# Fitting a Minibinder to a Magnetospirillum GntR-Type Protein

A lone tryptophan stands out among the leucines, valines and glutamates on one face of our target, an HTH gntR-type domain-containing protein from Magnetospirillum. The binder is a 63-residue miniprotein with an opening loop and two helices. All structures and binding effects here are model predictions, so experiments might tell a different story.

Target sequence: MPSNPSAVGCAKVTMAERVWQQLAVEIVSGNVAGGRRLDEVEQAQRLGVSRTPLRESLRQLAALGLVENRPHRGVVVADGVGAGLFEVLAELEAACARSAAEKLAPDQAEVLRRLPADAMTILPWLREASGNAVLRGLLNTLWYPLVKDCQAQTAECQALIQSLRDSVAAGDANKAADAALAYVRRCRQLFLG

Starting binder: SAGGMSKEELIAETIALIIRLIRLQREIDNDDGDESEEEKERRKRIVKRVIAQAISILFQLLQ

Predicted starting complex, target first:
């Protein structure tokens, strides 16, 4: 009997990581407007944390380009970042899907056909199966702040993931890439409006 | 039984990815929408960071 609690992966999440994930989602979704100054005291109070994990989170957000350190204004939310993030993710997922469709062994294709057509199952599986550590690392990093909010369960999203799974299993690289692009573009629409 | 990509294949795929991301930058630049040049630069900010990361990985692979 497997006893693997699904809530605990192999990764530990620090307070700073939880904070920057939450801020990253708010910034990318547009819930915190671009150009807005982020006050450290205000944000620490709102998020229920001390200033130390908040400052570390802001440093990480700046490294990703989600905020900017501006002279005389402090930390300012970058504008238009959500669109850029989803554009990169679309290209990377399409490349991953194409590579997987071109290179998937028959036994892997059989495994893939049996997986549920769920984005949180299919997309990580394709990253591992592609054998491309660069794509896997980039995708894991860039999706990380969105992972808990990218559970689009619309009929359209389900159909796109099903098309992606089936296209990869059939070795149809162009159709797989198109399905991946369409899925990420749909996520962008749902997440950003 | 996926087996990893060979080092040579991974180098080639990383170069192709960098080229595709550079093309994405051009597509953003050529977008005829209502965006100002400043707004386009903001959209490209993450693209530039990912390109830099991919180039860094490429140099590690060529070592």
């Amino acid at each position: 009997m497997p006893s693997n609690p699904s809530a605990v992966g192999c990764a530990k999440v620090t307070m700073a990581e939880r904070v920057w994930q939450q801020l990253a989602v708010e910034i990318v979704s547009g819930n915190v407007a671009g150009g807005r100054r982020l006050d450290e005291v205000e944000q620490a109070q709102r998020l229920g944390v001390s200033r130390t994990p908040l400052r570390e989170s802001l440093r990480q957000l700046a490294a990703l380009g989600l905020v900017e350190n501006r002279p005389h204004r402090g930390v300012v939310v970058a504008d238009g970042v959500g669109a850029g993030l989803f554009e990169v993710l679309a290209e990377l997922e399409a490349a991953c899907a194409r590579s997987a469709a071109e290179k998937l062994a028959p036994d892997q294709a059989e495994v893939l056909r049996r997986l549920p057509a769920d984005a949180m199952t299919i997309l990580p599986w394709l990253r591992e199966a592609s054998g491309n550590a660069v794509l896997r690392g980039l995708l894991n990093t860039l999706w990380y702040p969105l992972v808990k909010d990218c559970q689009a369960q619309t009929a359209e999203c389900q159909a796109l993931i099903q098309s992606l799974r089936d296209s990869v299993a059939a070795g149809d690289a162009n159709k797989a890439a198109d399905a991946a692009l369409a899925y990420v573009r749909r996520c962008r629409q749902l997440f950003l409006g | 039984s996926a087996g990893g990509m060979s080092k040579e294949e991974l180098i080639a795929e990383t170069i192709a990815l960098i080229i595709r991301l550079i093309r994405l930058q051009r597509e953003i630049d050529n977008d005829d929408g209502d965006e100002s040049e400043e707004e386009k630069e903001r959209r490209k900010r993450i693209v530039k960071r990912v390109i830099a990361q991919a180039i860094s990985i490429l140099f590690q692979l060529l070592q």

Each candidate makes one or more swaps in the template, the best binder design so far.

## 1. Position 43

Problem: What does swapping arginine 43 to leucine do in the second helix?

Solution: It brings a predicted loss. Arg43 forms a salt bridge with the target's Glu87, which leucine cannot do, and the candidate has no reliable modelled pose.

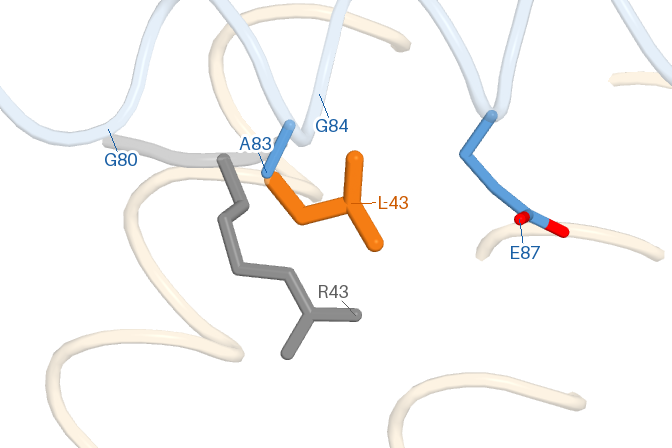
Arginine 43 to leucine near Ala83 and Glu87, with the old side chain gray, the new one orange and target residues blue. Throughout, dashed lines are the polar contacts of just the one model drawn; the text counts only contacts that most of the models share.

## 2. Position 49

Problem: How about arginine 49 to methionine, further along that helix?

Solution: The swap is computed to be favorable and joins the template. Arginine hydrogen-bonds to the target backbone at Ala62 and Ala63. Methionine instead rests against the target's Leu64, suggesting that nonpolar contact suits this spot better.

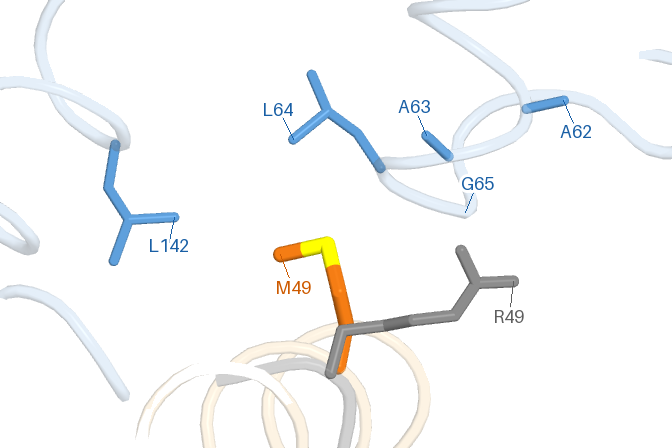
Arginine 49 to methionine beside target Ala62, Ala63 and Leu64.

## 3. Positions 10, 24 and 43

Problem: What if leucine 10, leucine 24 and arginine 43 all change to valine?

Solution: A large predicted loss follows, with no dependable pose. In the template, Leu10 touches the target's Asn132, Leu24 covers its Glu87 and Val88, and Arg43 pairs with Glu87. Valine may be too short for these roles, but the three effects cannot be separated.

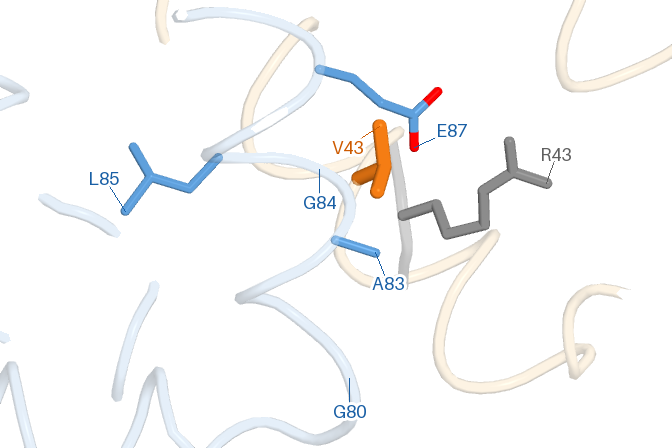
Arginine 43 to valine near target Gly84 and Glu87, overlaid on the earlier pose.

## 4. Position 20

Problem: How does arginine 20 to lysine fare in the first helix?

Solution: It is computed to be unfavorable, and the binder's placement becomes uncertain. Arg20 forms a salt bridge with the target's Glu91. Lysine keeps the charge, so arginine's reach or its broad hydrogen-bonding tip probably matters.

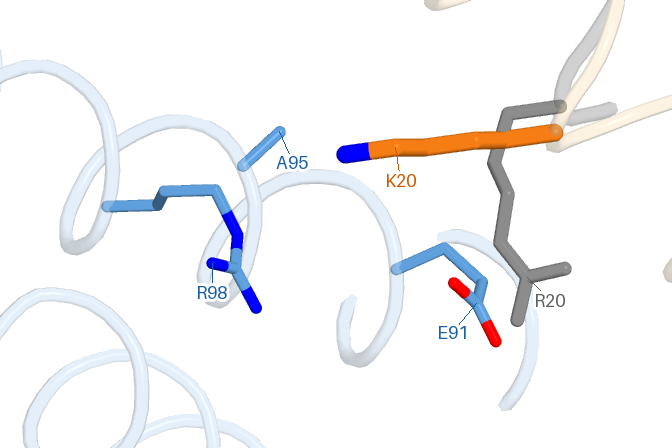
Arginine 20 to lysine near target Glu91, Ala95 and Arg98.

## 5. Position 43

Problem: What comes of arginine 43 to proline?

Solution: The predicted loss is large, and no clear pose emerges. Proline gives up the bridge to the target's Glu87 and, lacking a backbone amide hydrogen, may also disrupt the helix.

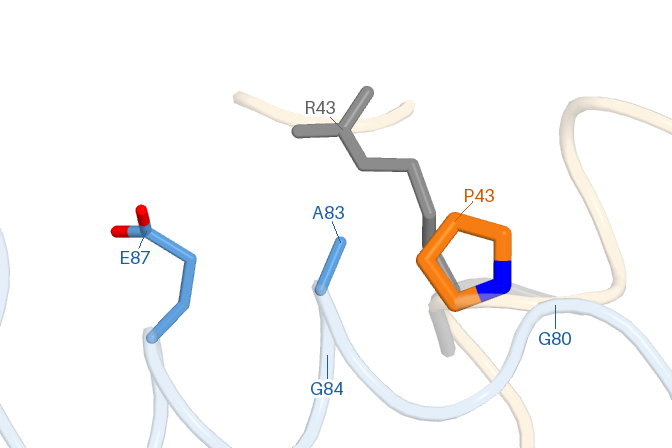
Arginine 43 to proline near target Gly84 and Glu87.

## 6. Position 2

Problem: In the opening loop, what does alanine 2 to phenylalanine do?

Solution: It yields a predicted gain and is carried forward. Alanine has no lasting contact, whereas the ring lies against the target's Gln108, Trp125, Glu128 and Ala129. Covering this patch plausibly anchors the loop.

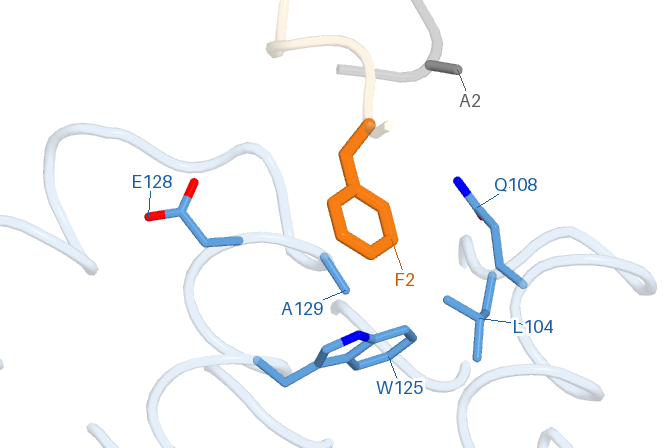
Alanine 2 to phenylalanine near target Gln108 and Trp125, with the old binder overlaid on the new pose.

## 7. Position 43

Problem: And arginine 43 to tyrosine?

Solution: This is computed to be strongly unfavorable, leaving the pose unresolved. Tyrosine can hydrogen-bond, but like the other replacements here it has no positive charge for the target's Glu87, the likely common thread.

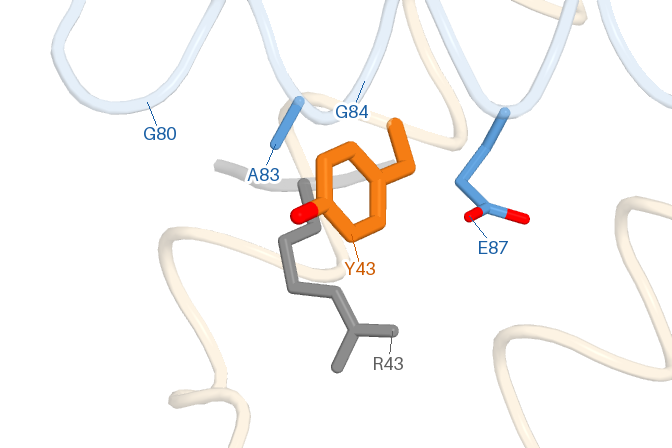
Arginine 43 to tyrosine near target Ala83 and Glu87.

## 8. Position 46

Problem: What follows from isoleucine 46 to tryptophan in the second helix?

Solution: The result is a predicted loss. Isoleucine sits against the target's Val81 and Leu85. Tryptophan keeps both, adds Leu66, Gly84 and Leu142, and hydrogen-bonds to the Val81 backbone. These richer contacts do not explain the loss.

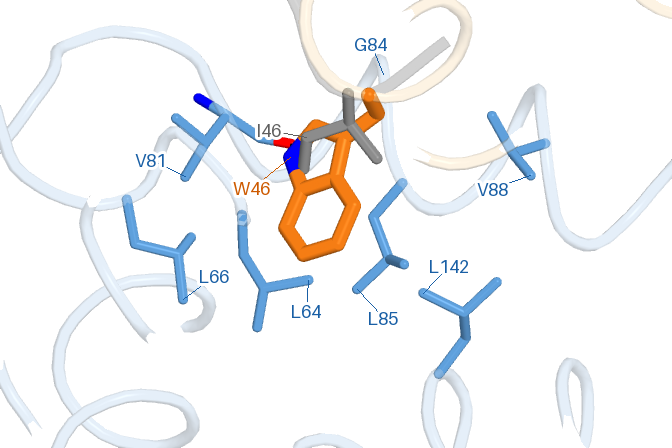
Isoleucine 46 to tryptophan among target Leu66, Val81, Leu85 and Leu142.

## 9. Position 39

Problem: Earlier in that helix, how does glutamate 39 to glutamine fare?

Solution: A predicted gain puts it in the template. Neither residue steadily touches the target, though the binder's Arg43 now meets the target's Ala83. Shedding a negative charge may help against this acidic surface.

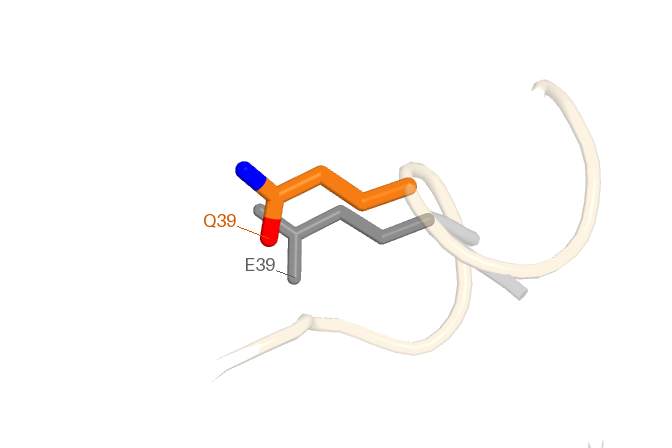
Glutamate 39 to glutamine, with no target residue close enough to draw.

## 10. Position 28

Problem: What does isoleucine 28 to glutamate do late in the first helix?

Solution: It causes a large predicted loss, without a trustworthy pose. Isoleucine leans on the target's Glu87, so the swap probably trades packing for repulsion between two acids.

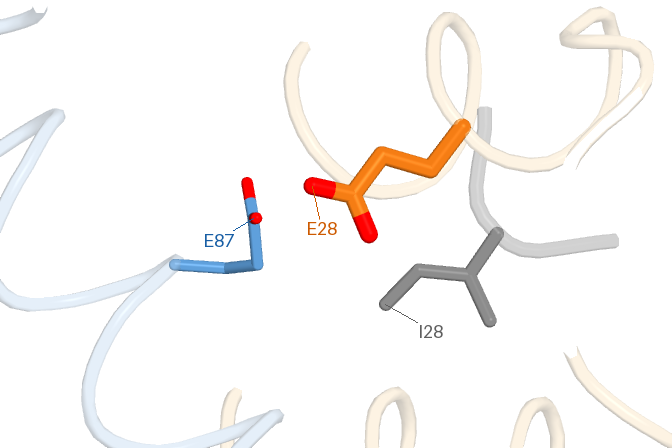
Isoleucine 28 to glutamate beside target Glu87.

## 11. Positions 4, 12 and 49

Problem: How do glycine 4 to asparagine, alanine 12 to glutamate and methionine 49 to isoleucine fare together?

Solution: The trio is computed to be favorable, and all three enter the template. Position 4 still grazes the target's Gly131, position 12 has no steady partner, and Ile49 inherits the contact with the target's Leu64. Nothing here explains the gain or singles out one swap.

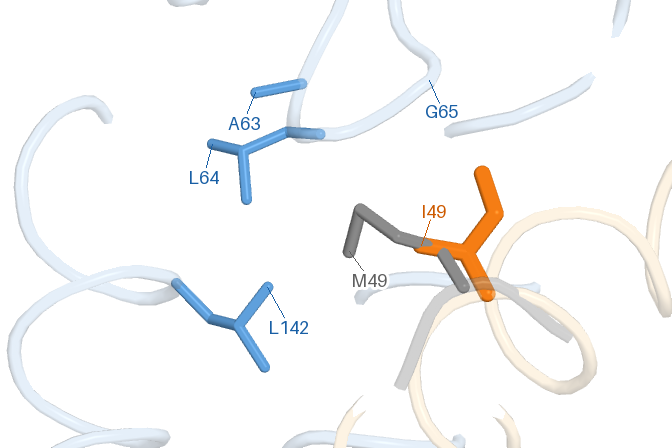
Methionine 49 to isoleucine near target Leu64 and Leu142.

## 12. Position 47

Problem: What about valine 47 to alanine in the second helix?

Solution: The prediction is essentially unchanged, and the template stays. Alanine only brushes the target's Val88, which valine presses against. The binder's Ile46 picks up contacts with Val88 and nearby Gly84, perhaps compensating.

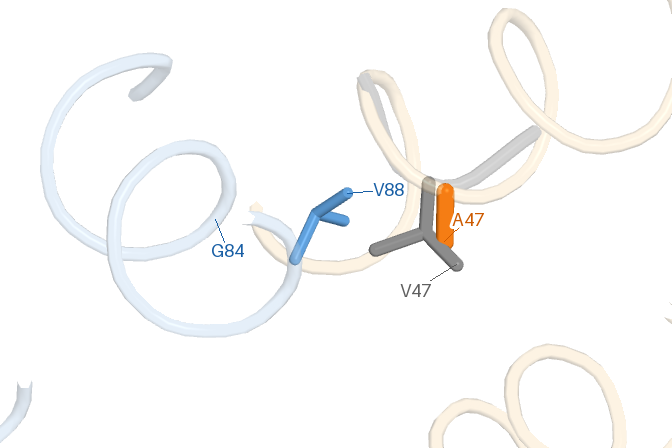
Valine 47 to alanine near target Gly84 and Val88.

## 13. Position 2

Problem: How does phenylalanine 2 to tryptophan turn out?

Solution: It is computed to be unfavorable. Both rings touch the same target residues, but the backbone of the binder's Ser1 loses its hydrogen bond to the target's Gln108. The larger ring may nudge the loop aside.

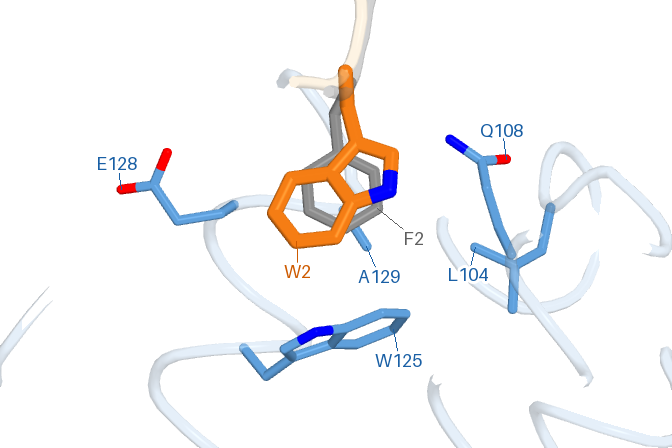
Phenylalanine 2 to tryptophan near target Gln108, Trp125 and Glu128.

## 14. Position 10

Problem: Early in the first helix, what does leucine 10 to glutamate do?

Solution: A large predicted loss results. Packing against the target's Asn132 gives way to a hydrogen bond with its Ala133 backbone, and the binder's Glu13 gains mixed company in the target's Ser99, Lys103 and like-charged Glu102. Partly burying a charge may cost more than the new bonds repay.

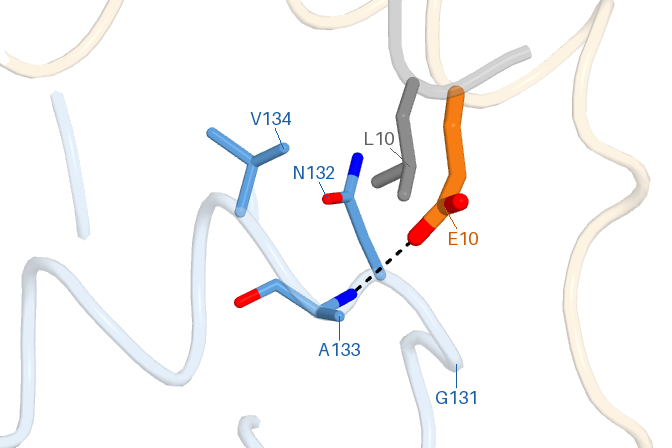
Leucine 10 to glutamate near target Asn132, Ala133 and Val134.

## 15. Position 42

Problem: What happens with arginine 42 to alanine in the second helix?

Solution: The swap is computed to be neutral and is not kept. The salt bridge to the target's Asp79 disappears, while alanine touches both Asp79 and Gly80. This bridge appears dispensable.

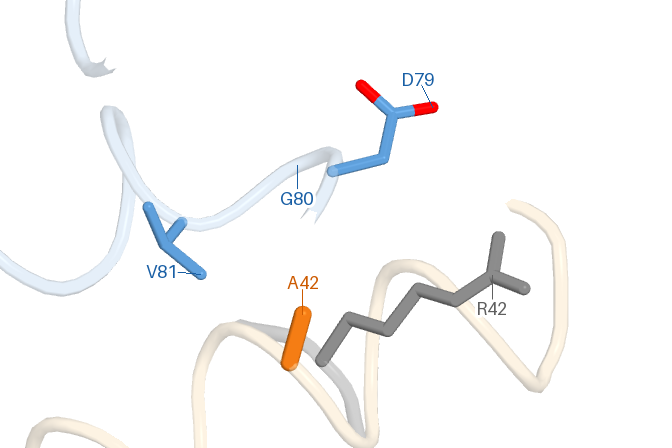
Arginine 42 to alanine near target Asp79 and Gly80.

## 16. Positions 5, 42 and 54

Problem: What about combining methionine 5 to leucine, arginine 42 to alanine and alanine 54 to leucine?

Solution: The prediction stays about level, so the template stands. Leu5 keeps the backbone hydrogen bond to the target's Gly131 and reaches its Lys103. Ala42 trades the target's Asp79 for Gly80, and Leu54 newly meets its Leu138. These effects may be small or may cancel.

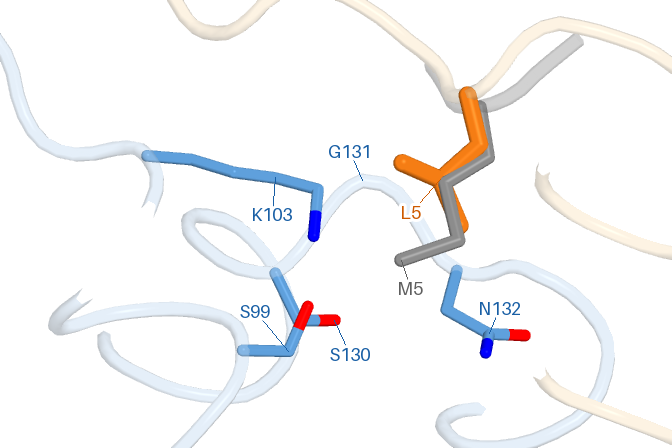
Methionine 5 to leucine near target Lys103, Gly131 and Asn132.

## 17. Position 55

Problem: How does isoleucine 55 to lysine fare in the second helix?

Solution: There is no clear predicted change, and isoleucine stays. Neither side chain holds a target contact, which probably explains why a charge is tolerated.

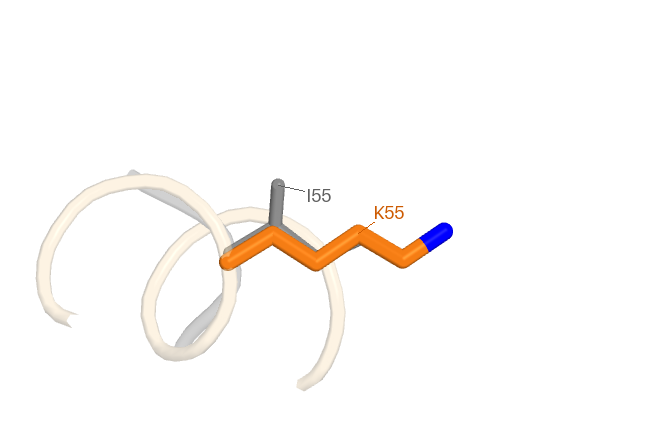
Isoleucine 55 to lysine, with no target residue near enough to show.

## 18. Position 21

Problem: What does leucine 21 to valine do in the first helix?

Solution: It is computed to be strongly unfavorable, with no settled pose. Leucine lies against the target's Glu91. Valine is shorter and less suited to helices, and either trait could contribute.

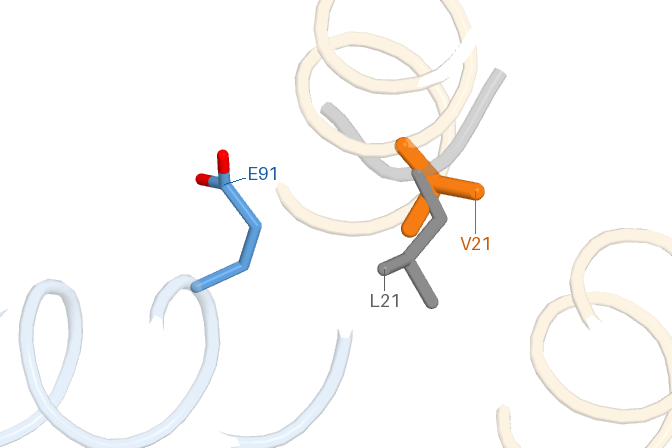
Leucine 21 to valine beside target Glu91, overlaid on the earlier pose.

## What the target wants

The best design is candidate 11, a large predicted gain over the start. It carries Phe2, Asn4, Glu12, Gln39 and Ile49.

Final binder: SFGNMSKEELIEETIALIIRLIRLQREIDNDDGDESEEQKERRKRIVKIVIAQAISILFQLLQ

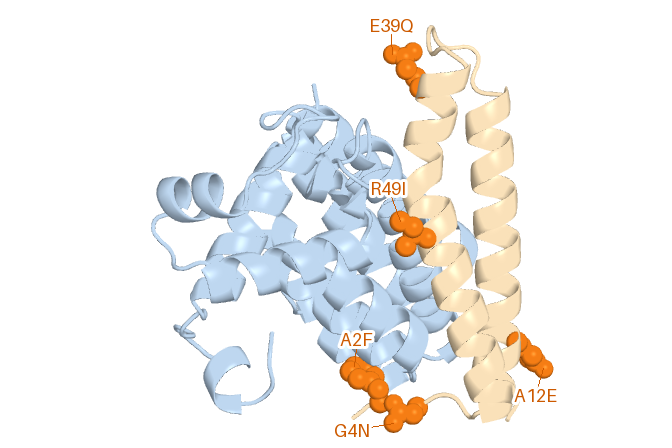
The final complex, with the target pale blue, the binder pale orange and side chains that differ from the start as orange spheres.

The predictions favor two helices with medium-sized nonpolar side chains facing the target. The binder's Leu10, Leu21 and Ile28 are each sensitive to the swap tried there, while Leu17, Leu24, Ile46, Val50 and Ile57 cover the target's leucines and valines. Position 49 prefers a nonpolar partner for the target's Leu64, and phenylalanine at position 2 extends the interface to the target's Trp125.

They also favor arginines at binder positions 20 and 43, paired with the target's Glu91 and Glu87, and neutral glutamine over glutamate at 39. Positions 42, 47 and 55 look more forgiving. The computed losses argue against glutamate at 10 or 28, tryptophan at 2 or 46, valine at 21, and replacing either Arg20 or Arg43.